Designing an antibody Fv against FlgB

The starting design was an antibody Fv that sat against a helical face of FlgB, a flagellar basal body rod protein from Alphaproteobacteria. All structures and binding effects described here were predicted by a model, and experiments might tell a different story.

FlgB sequence: MDPLSVALVGKALDGLFLRSSYIAQNLANVNTPDYQSVDVNFEAHLAAAAQQGAGAVRRTAPQLRNVGSAGEEVRIDLELAKASETTLRYTALVEVLTRQAAIAQAVASSQGR

Starting Fv sequence: VH: QVQLVQSGAEVKKPGSSVKVSCKASGGSIKYLIVSWVRQAPGQGLEWMGWIFPLLGKPNYAQKFQGRVIITADESSNTAYMELNSLKSEDTAVYYCAKILLVHDGYYPDGPSLLLDIWGQGTMVTVSS VL: DIVLTQTPLSLPVSLGDQASISCRSSQSLLDSNGNNYLHWYLQKPGQSPKLLIYKASNRASGVPDRFSGSGSGTDFTLKISRVEAEDLGVYFCSQSRYGGPITFGAGTKLELK

Predicted structure:
Amino acid sequence: MDPLSVALVGKALDGLFLRSSYIAQNLANVNTPDYQSVDVNFEAHLAAAAQQGAGAVRRTAPQLRNVGSAGEEVRIDLELAKASETTLRYTALVEVLTRQAAIAQAVASSQGR
Amino acid sequence: QVQLVQSGAEVKKPGSSVKVSCKASGGSIKYLIVSWVRQAPGQGLEWMGWIFPLLGKPNYAQKFQGRVIITADESSNTAYMELNSLKSEDTAVYYCAKILLVHDGYYPDGPSLLLDIWGQGTMVTVSS
Amino acid sequence: DIVLTQTPLSLPVSLGDQASISCRSSQSLLDSNGNNYLHWYLQKPGQSPKLLIYKASNRASGVPDRFSGSGSGTDFTLKISRVEAEDLGVYFCSQSRYGGPITFGAGTKLELK
């Protein structure tokens, strides 16, 4: 996998982990007075950085944003849906890395014959 | 508010294993990042590893890799830490604690990890 | 791993005294965004540790303003302006740079003379 793709997958995994963590934190505070939910945004930043190259991608950081007004109820159904989607994306990217490692190993073995 | 309640004290012989439980209430274990920390008598704190059940795989401190198994069971809302091949130096109070991630920019150094809610501790004594 | 060195290891005080505890890190805990990954915990006798200060200078919820944290990079200080009986116990610094591994200082025992 080329340096840009490695950087993109790595930053996406970091972003998805962070997003999952704040979804969990939002849910943990469903009954906390004046709690304000936090969203994690990174995909658009990564897409823009990818046009500049792997160095720009490595310098990209996720954006954290307060959502709604203080005292607004946490939308549990929306947070659970985000949890499911985020987990699916995270798992898919881990599988991509695992598959790429297996392909590289198989190529190296065939060339050594 | 999340609370963590641990299993009771245990006395073990060298070479055996111990499995400490950490039951969550006030929230689902699935959405907690649960860390394990131990404290030998009169000593400091030593981080052992963590699990985030939503995403799966635990992460272990290098010192404990191969001896520790950290798991979570969503149906009982409980995290577990199992330490194998016990030695007398493993005598300690074992804590579970919830990780809180804190941000002020995330690149490339990762988030701050805080231990904001702790279980009451479980004394494990290893003696012959 | 990042090593944290606390001084002193024992700090005898009288009630009403000012107390100062130092934590030195083997590596910088300051990131490019100005965040310090250094935190302080208090363990009162017979209790679990509790978060006191996070990111060098931010007090956790419910922590009195007589506690203040300062420092950056490799050198950090916790100050108690006027020690009360409830402040007695062991103070630990902790770091979480690079997402772990989390490490702790050896602790400073604040105790009565």
């Amino acid at each position: 996998m080329d340096p840009l793709s490695v950087a993109l997958v790595g930053k996406a995994l970091d972003g998805l982990f962070l997003r999952s963590s704040y979804i969990a934190q939002n849910l943990a505070n469903v009954n906390t007075p004046d709690y304000q939910s936090v969203d994690v945004n990174f995909e658009a930043h990564l897409a823009a950085a990818a046009q500049q190259g792997a160095g720009a991608v490595r310098r990209t950081a996720p954006q954290l944003r307060n959502v709604g007004s203080a005292g607004e109820e946490v939308r549990i159904d929306l947070e659970l849906a985000k949890a499911s989607e985020t987990t699916l994306r995270y798992t898919a990217l881990v599988e991509v890395l695992t598959r790429q490692a297996a392909i590289a190993q198989a190529v190296a073995s065939s060339q050594g014959r | 508010q999340v609370q963590l309640v641990q299993s009771g004290a245990e006395v073990k012989k060298p070479g055996s294993s111990v499995k400490v439980s950490c039951k969550a209430s006030g929230g689902s274990i699935k959405y907690l990042i649960v860390s394990w920390v131990r404290q030998a008598p009169g000593q400091g704190l030593e981080w052992m590893g963590w699990i985030f059940p939503l995403l799966g795989k635990p992460n272990y401190a290098q010192k404990f890799q191969g001896r520790v198994i950290i798991t979570a069971d969503e149906s009982s809302n409980t995290a577990y830490m199992e330490l194998n091949s016990l030695k007398s130096e493993d005598t300690a109070v074992y804590y579970c604690a919830k990780i809180l991630l804190v941000h002020d920019g995330y690149y490339p150094d990762g988030p701050s990890l805080l231990l904001d809610i702790w279980g009451q501790g479980t004394m494990v004594t290893v003696s012959s | 791993d990042i090593v944290l060195t606390q001084t002193p290891l024992s700090l005898p005080v009288s009630l009403g005294d000012q107390a100062s505890i130092s934590c030195r890190s083997s590596q910088s805990l300051l990131d490019s965004n100005g965040n310090n990954y250094l935190h302080w915990y208090l363990q009162k006798p017979g209790q679990s540790p509790k978060l006191l200060i996070y990111k060098a200078s931010n007090r956790a919820s419910g922590v009195p303003d007589r506690f203040s944290g300062s420092g950056s990079g490799t050198d950090f200080t916790l100050k108690i302006s006027r020690v009360e009986a409830e402040d007695l116990g062991v103070y630990f610094c902790s770091q979480s740079r690079y997402g772990g591994p989390i490490t702790f200082g050896a602790g400073t025992k604040l105790e009565l003379k």

Antibody residues are marked VH or VL and numbered sequentially along each chain. At the outset, the interface belonged to the VH loops. In CDR-H2, VH F52 lay across F17, S20, S21 and A24 of FlgB. VH W50 also met FlgB F17, while VH L55 bridged from the target's F17 and S20 to its T87 and Y90. In CDR-H1, VH Y31 covered FlgB A24 and L27. From CDR-H3, VH L100, L101, H103 and P111 reached the target's Q25, S21, Y22 and L18, respectively. This design was the first incumbent, the running best on which each step was built and against which it was judged.

Step 1 made the mutation VH F52W, and predicted binding was weaker. The phenylalanine had rested beside FlgB F17, over the small side chains of S20, S21 and A24. With tryptophan, the model could not place the antibody reliably. Small residues let a ring lie close to a helix, so there may have been no room for a larger one. The starting design stayed.

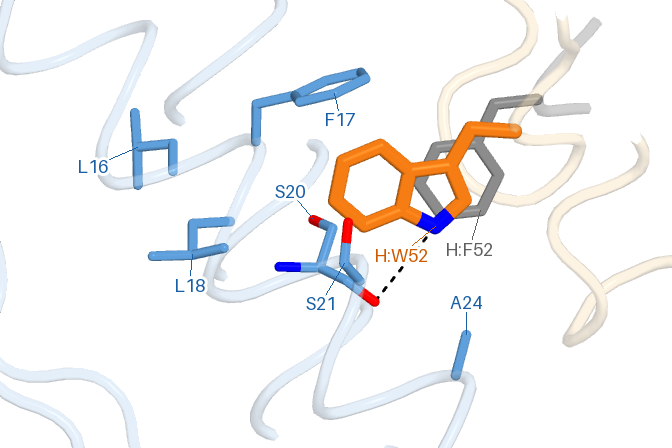
VH F52W is shown near FlgB F17, S20, S21 and A24, with the old side chain in gray, the new one in orange and the target residues in blue. Dashes in these pictures mark polar contacts in a single prediction; a bond that most other predictions lack is treated as absent in the text.

Step 2 paired VH L100M with VH V102L in CDR-H3, which weakened predicted binding. VH L100 had leaned on FlgB Q25, and VH V102 had only grazed FlgB Y22. The variant had no dependable binding mode to compare. Both mutations preserved hydrophobic character, so shape or loop conformation was a plausible cause, but neither could be blamed alone. Both were dropped.

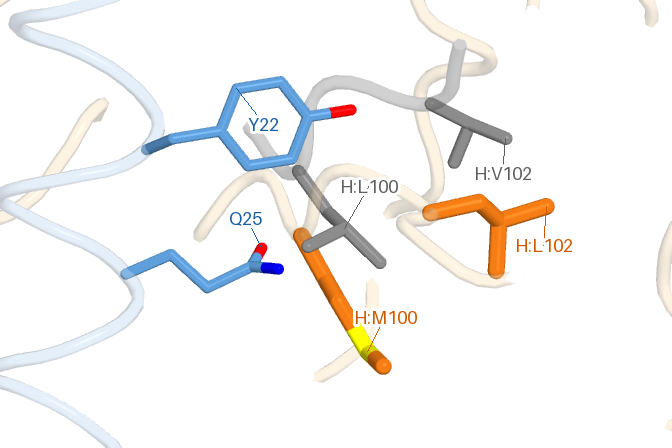
VH L100M and V102L are shown with FlgB Y22 and Q25.

In step 3, VL G99L gave stronger predicted binding. The glycine in CDR-L3 had made no lasting contact, whereas leucine reached D14 and F17 of FlgB. Its neighbor VL Y98 also joined in, settling against FlgB F17 and L18 and forming a hydrogen bond to the backbone of that leucine. The gain probably came from bringing this loop onto a hydrophobic patch that VH had only partly covered. This variant became the incumbent.

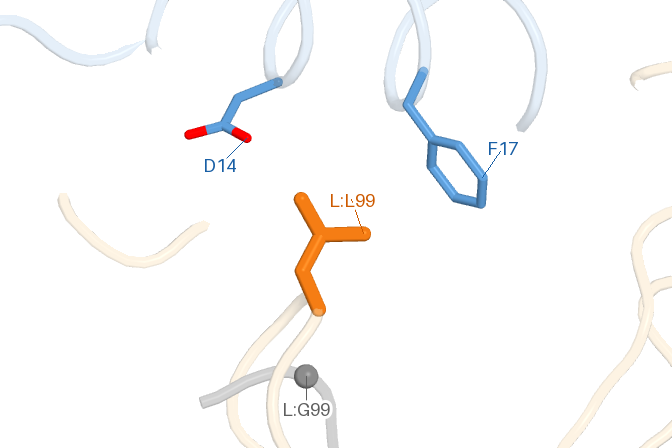
VL G99L is shown beside FlgB D14 and F17.

Step 4 combined VH Y107I and VL Y98F, and binding was predicted to be stronger. In CDR-H3, VH I107 met FlgB L64, as the tyrosine had. VL F98 kept a ring against FlgB F17 and L18, although the backbone hydrogen bond was gone. Each mutation removed a hydroxyl from a residue facing nonpolar side chains, which may have made burial easier, but their contributions were not separated. Both were carried forward.

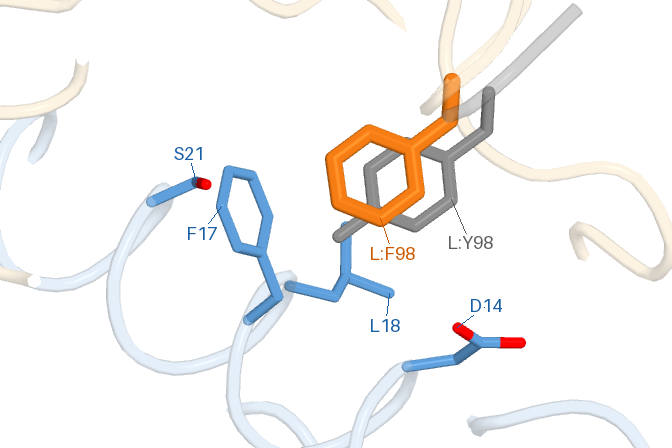
VL Y98F is shown with FlgB D14, F17, L18 and S21.

With VH L54A, K57A and P111N in step 5, predicted binding became far weaker. In CDR-H2, VH L54 had just brushed FlgB S20 and T87, and VH K57 had no regular partner on the target. VH P111 had nestled against FlgB L18 and Y22. No trustworthy complex emerged for the variant. Trading a rigid, nonpolar proline for a polar asparagine could have disturbed both that contact and the shape of CDR-H3, though the alanines might also have contributed. The incumbent held.

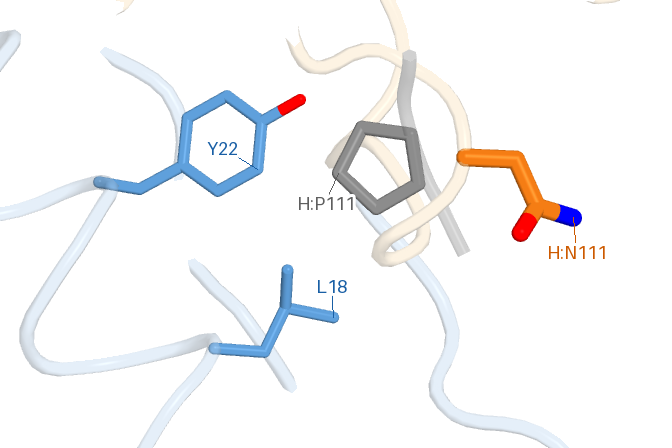
VH P111N, laid onto the earlier design's pose, is shown with FlgB L18 and Y22.

Step 6 introduced VH I107D alone, with much weaker predicted binding as the result. Isoleucine had packed against FlgB L64, but aspartate found no stable contact. The effect extended to the other chain: VL F98 left FlgB F17 and L18, and VL L99 left FlgB D14. A carboxylate is costly to bury against leucine, and that mismatch may have shifted the whole Fv. Isoleucine was retained.

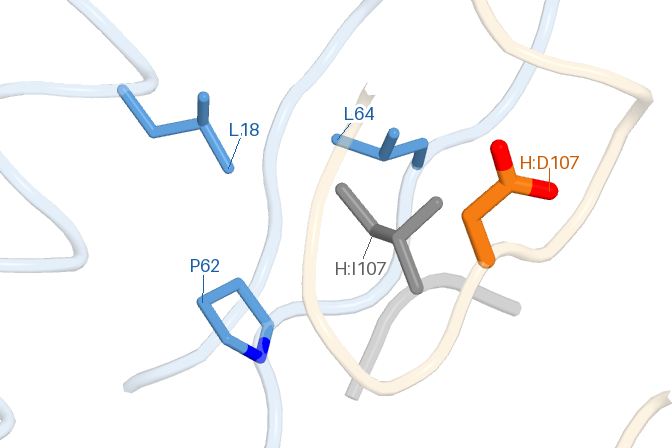
VH I107D is shown with FlgB L18, P62 and L64.

Step 7, VH H103E, greatly weakened predicted binding. In the incumbent, this CDR-H3 histidine hydrogen-bonded to FlgB Y22 and fitted among the target's Y22, V38 and L64. With glutamate, the antibody's placement became uncertain. Glutamate can accept hydrogen bonds, but it lacks a flat ring, and its charge probably suited these largely nonpolar surroundings poorly. The histidine stayed.

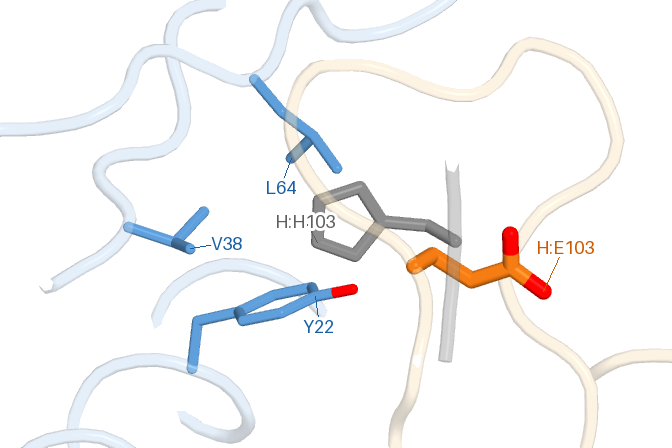
VH H103E, overlaid on the earlier design's pose, is shown among FlgB Y22, V38 and L64.

For step 8, VH L55M came together with VL F98V, and predicted binding was far weaker. VH L55 had spanned FlgB F17, S20, T87 and Y90, while VL F98 had covered FlgB F17 and L18. The modelled variant was too uncertain for new contacts to be read. A short, branched valine might have failed to replace the ring, or a flexible methionine might have fitted less well, and this step alone could not distinguish them. The pair was set aside.

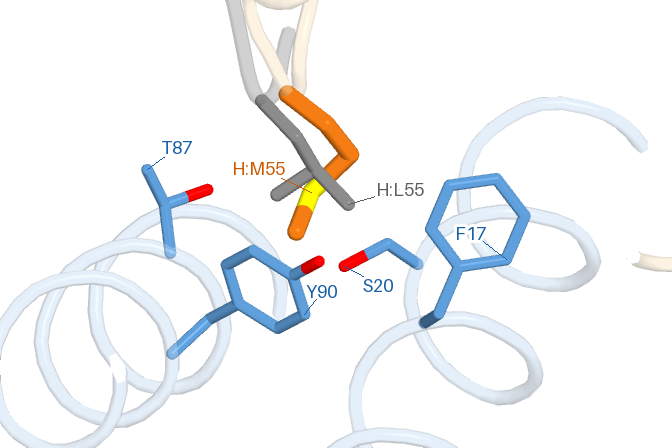
VH L55M is shown with FlgB F17, S20, T87 and Y90.

Step 9 brought VH Y31W, L101Y and I107V, and a large weakening of predicted binding followed. VH Y31 had rested on FlgB A24 and L27, and VH I107 on FlgB L64. VH L101 had lain against the target's S21 and Y22, with its backbone hydrogen-bonded to Q25 of the same helix. The model found no convincing arrangement for the variant. The enlarged side chains may have crowded that helix, although no mutation was isolated here. The incumbent was unchanged.

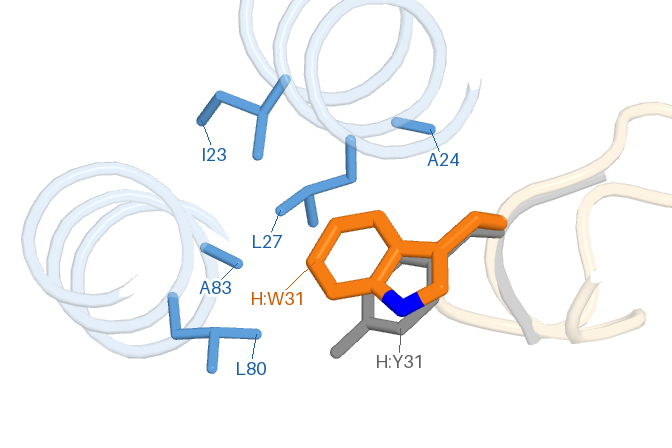
VH Y31W, placed on the earlier design's pose, is shown near FlgB A24, L27 and L80.

Step 10 tried VH W50L, L100S and L101S, leaving predicted binding much weaker. VH W50 had contacted FlgB F17, and VH L100 had lightly touched FlgB Q25. VH L101 had supplied its packing on FlgB S21 and Y22 and its backbone hydrogen bond. The new complex could not be modelled with confidence. Every replacement was smaller and the serines were polar, so a combined loss of nonpolar surface was a reasonable explanation. None was kept.

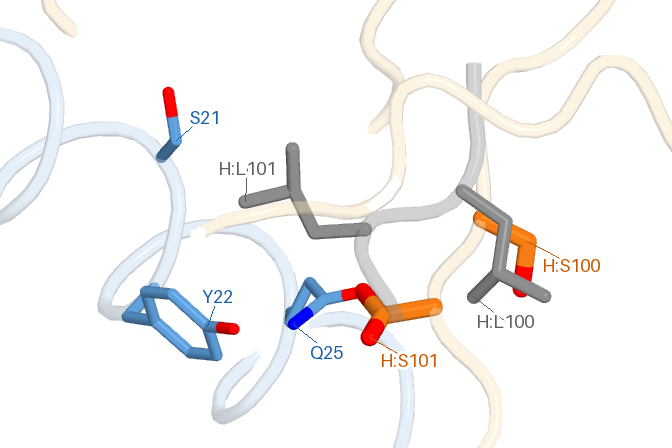
VH L100S and L101S are shown with FlgB S21, Y22 and Q25.

In step 11, VH P58A strengthened predicted binding. Neither proline nor alanine at this CDR-H2 position made steady contact with the target, but the adjacent VH K57 now lay against FlgB F17. Removing proline's backbone constraint may have let the loop adjust, bringing the hydrocarbon part of the lysine to the ring. The alanine variant took over as incumbent.

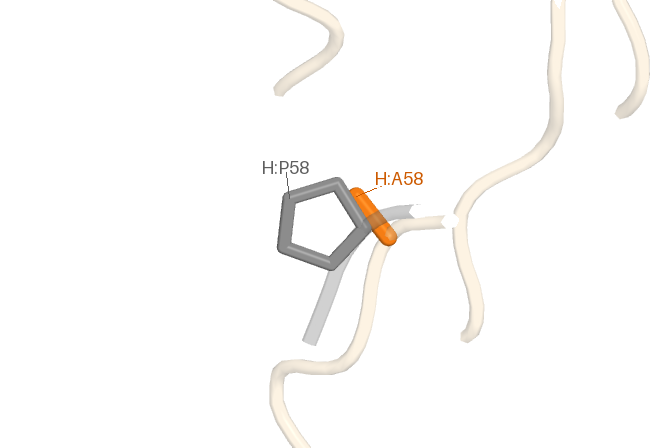
VH P58A is shown with no target residue near enough to be drawn.

Step 12 made VH Y31T, L55P and Y106S, and binding was predicted to be far weaker. VH Y31 had by then been reaching FlgB A24, L27 and L80, whereas threonine met the target's L27 and A28. Proline at VH 55 kept FlgB Y90 but gave up F17, S20 and T87. In CDR-H3, VH Y106 had pressed on FlgB A61, while serine merely skimmed A61 and P62. VH F52 also lost FlgB S20 and A24, and VH K57 lost FlgB F17. Together, the smaller side chains and the new proline seemed to loosen the fit along the helix, and all were discarded.

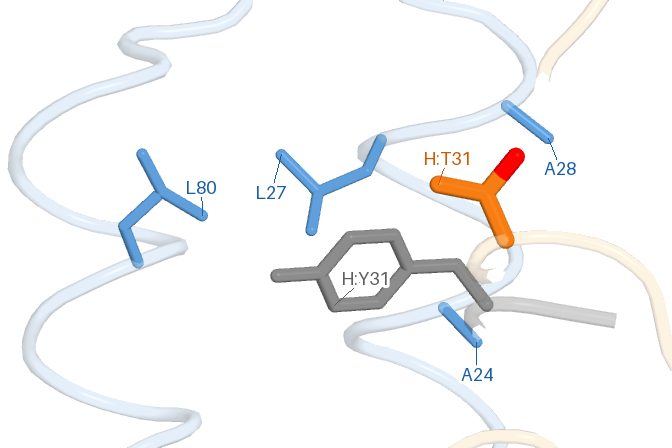
VH Y31T is shown with FlgB A24, L27, A28 and L80.

Step 13 joined VH L55M, G56R and L113V, and predicted binding came out stronger. Methionine kept the leucine's partners, FlgB F17, S20, T87 and Y90. VH positions 56 and 113 had no persistent target contact before or after. Elsewhere, VH L54 settled onto FlgB T87 and VH Y106 gained a hydrogen bond to the backbone of FlgB R59, while VH W50 left FlgB F17. The loops may have rearranged, but the contacts did not reveal which mutation helped. Methionine's acceptance here cast suspicion on VL F98V in step 8, although the surrounding sequence differed. All three mutations entered the incumbent.

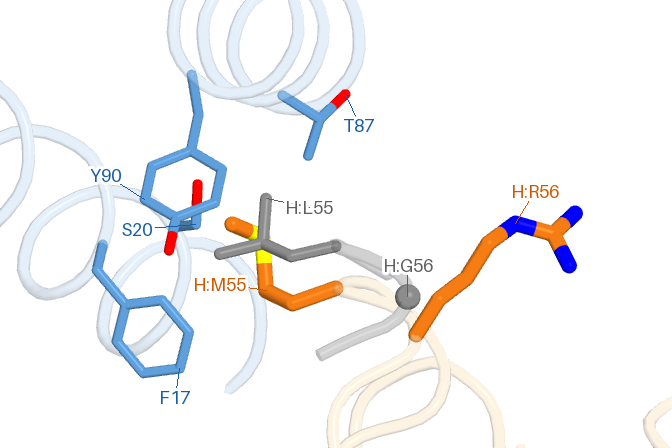
VH L55M and G56R are shown with FlgB F17, S20, T87 and Y90.

Step 14 tested VH I107V alone, and predicted binding was about the same. Valine still met FlgB L64. VH W50 regained FlgB F17, while VH Y31 lost FlgB L80 and VH Y106 lost its hydrogen bond to FlgB R59. A smaller nonpolar residue apparently served where aspartate had not, which also suggested that VH Y31W, L101Y or both lay behind the loss in step 9. The incumbent kept its isoleucine.

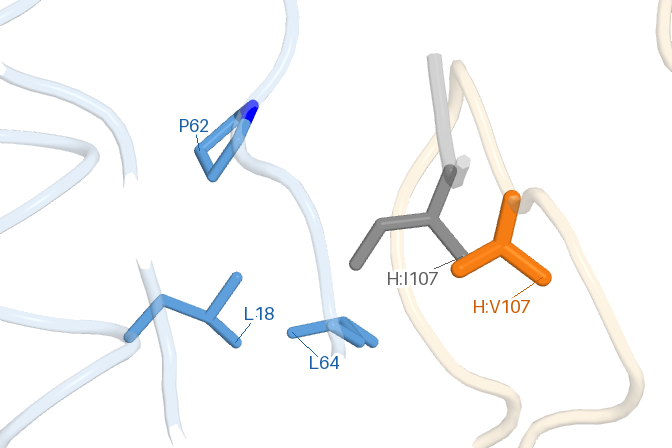
VH I107V is shown beside FlgB L18, P62 and L64.

The best design overall was the one from step 13, with far stronger predicted binding than the start and a confidently modelled interface. It carried VH L55M, G56R, P58A, Y107I and L113V, along with VL Y98F and G99L.

Final Fv sequence: VH: QVQLVQSGAEVKKPGSSVKVSCKASGGSIKYLIVSWVRQAPGQGLEWMGWIFPLMRKANYAQKFQGRVIITADESSNTAYMELNSLKSEDTAVYYCAKILLVHDGYIPDGPSVLLDIWGQGTMVTVSS VL: DIVLTQTPLSLPVSLGDQASISCRSSQSLLDSNGNNYLHWYLQKPGQSPKLLIYKASNRASGVPDRFSGSGSGTDFTLKISRVEAEDLGVYFCSQSRFLGPITFGAGTKLELK

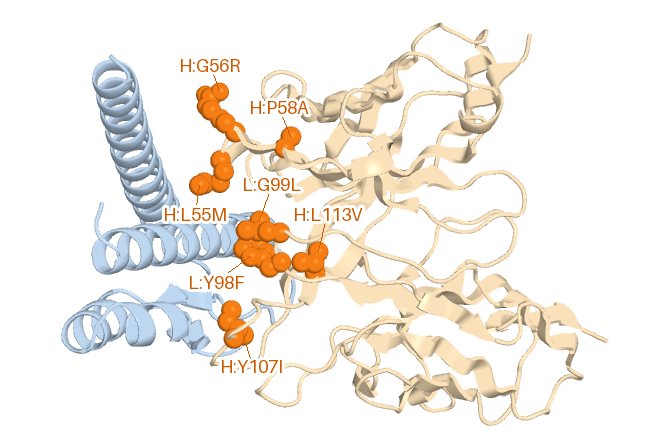
The whole final complex is shown with FlgB in pale blue, the Fv in pale orange and the side chains that differ from the start as orange spheres.

Taken together, the predictions favored a closely fitted, mostly nonpolar cover over the FlgB helix from F17 to L27. Around the target's F17 and L18, that meant an aromatic ring at VL 98, leucine at VL 99 and phenylalanine at VH 52. Leucine or methionine at VH 55 bridged to FlgB T87 and Y90, and alanine at VH 58 seemed to help indirectly. VH Y31, L100, L101 and P111 completed the cover, though each was changed only alongside other mutations. Toward FlgB L64, the predictions favored histidine at VH 103 and isoleucine or valine at VH 107, with VH Y106 reaching the target's R59 and A61.

The predictions argued against acidic side chains at VH 103 and 107 and against tryptophan at VH 52. Less specifically, they disfavored combinations that enlarged, shrank or made polar several of the residues already fitted to the helix.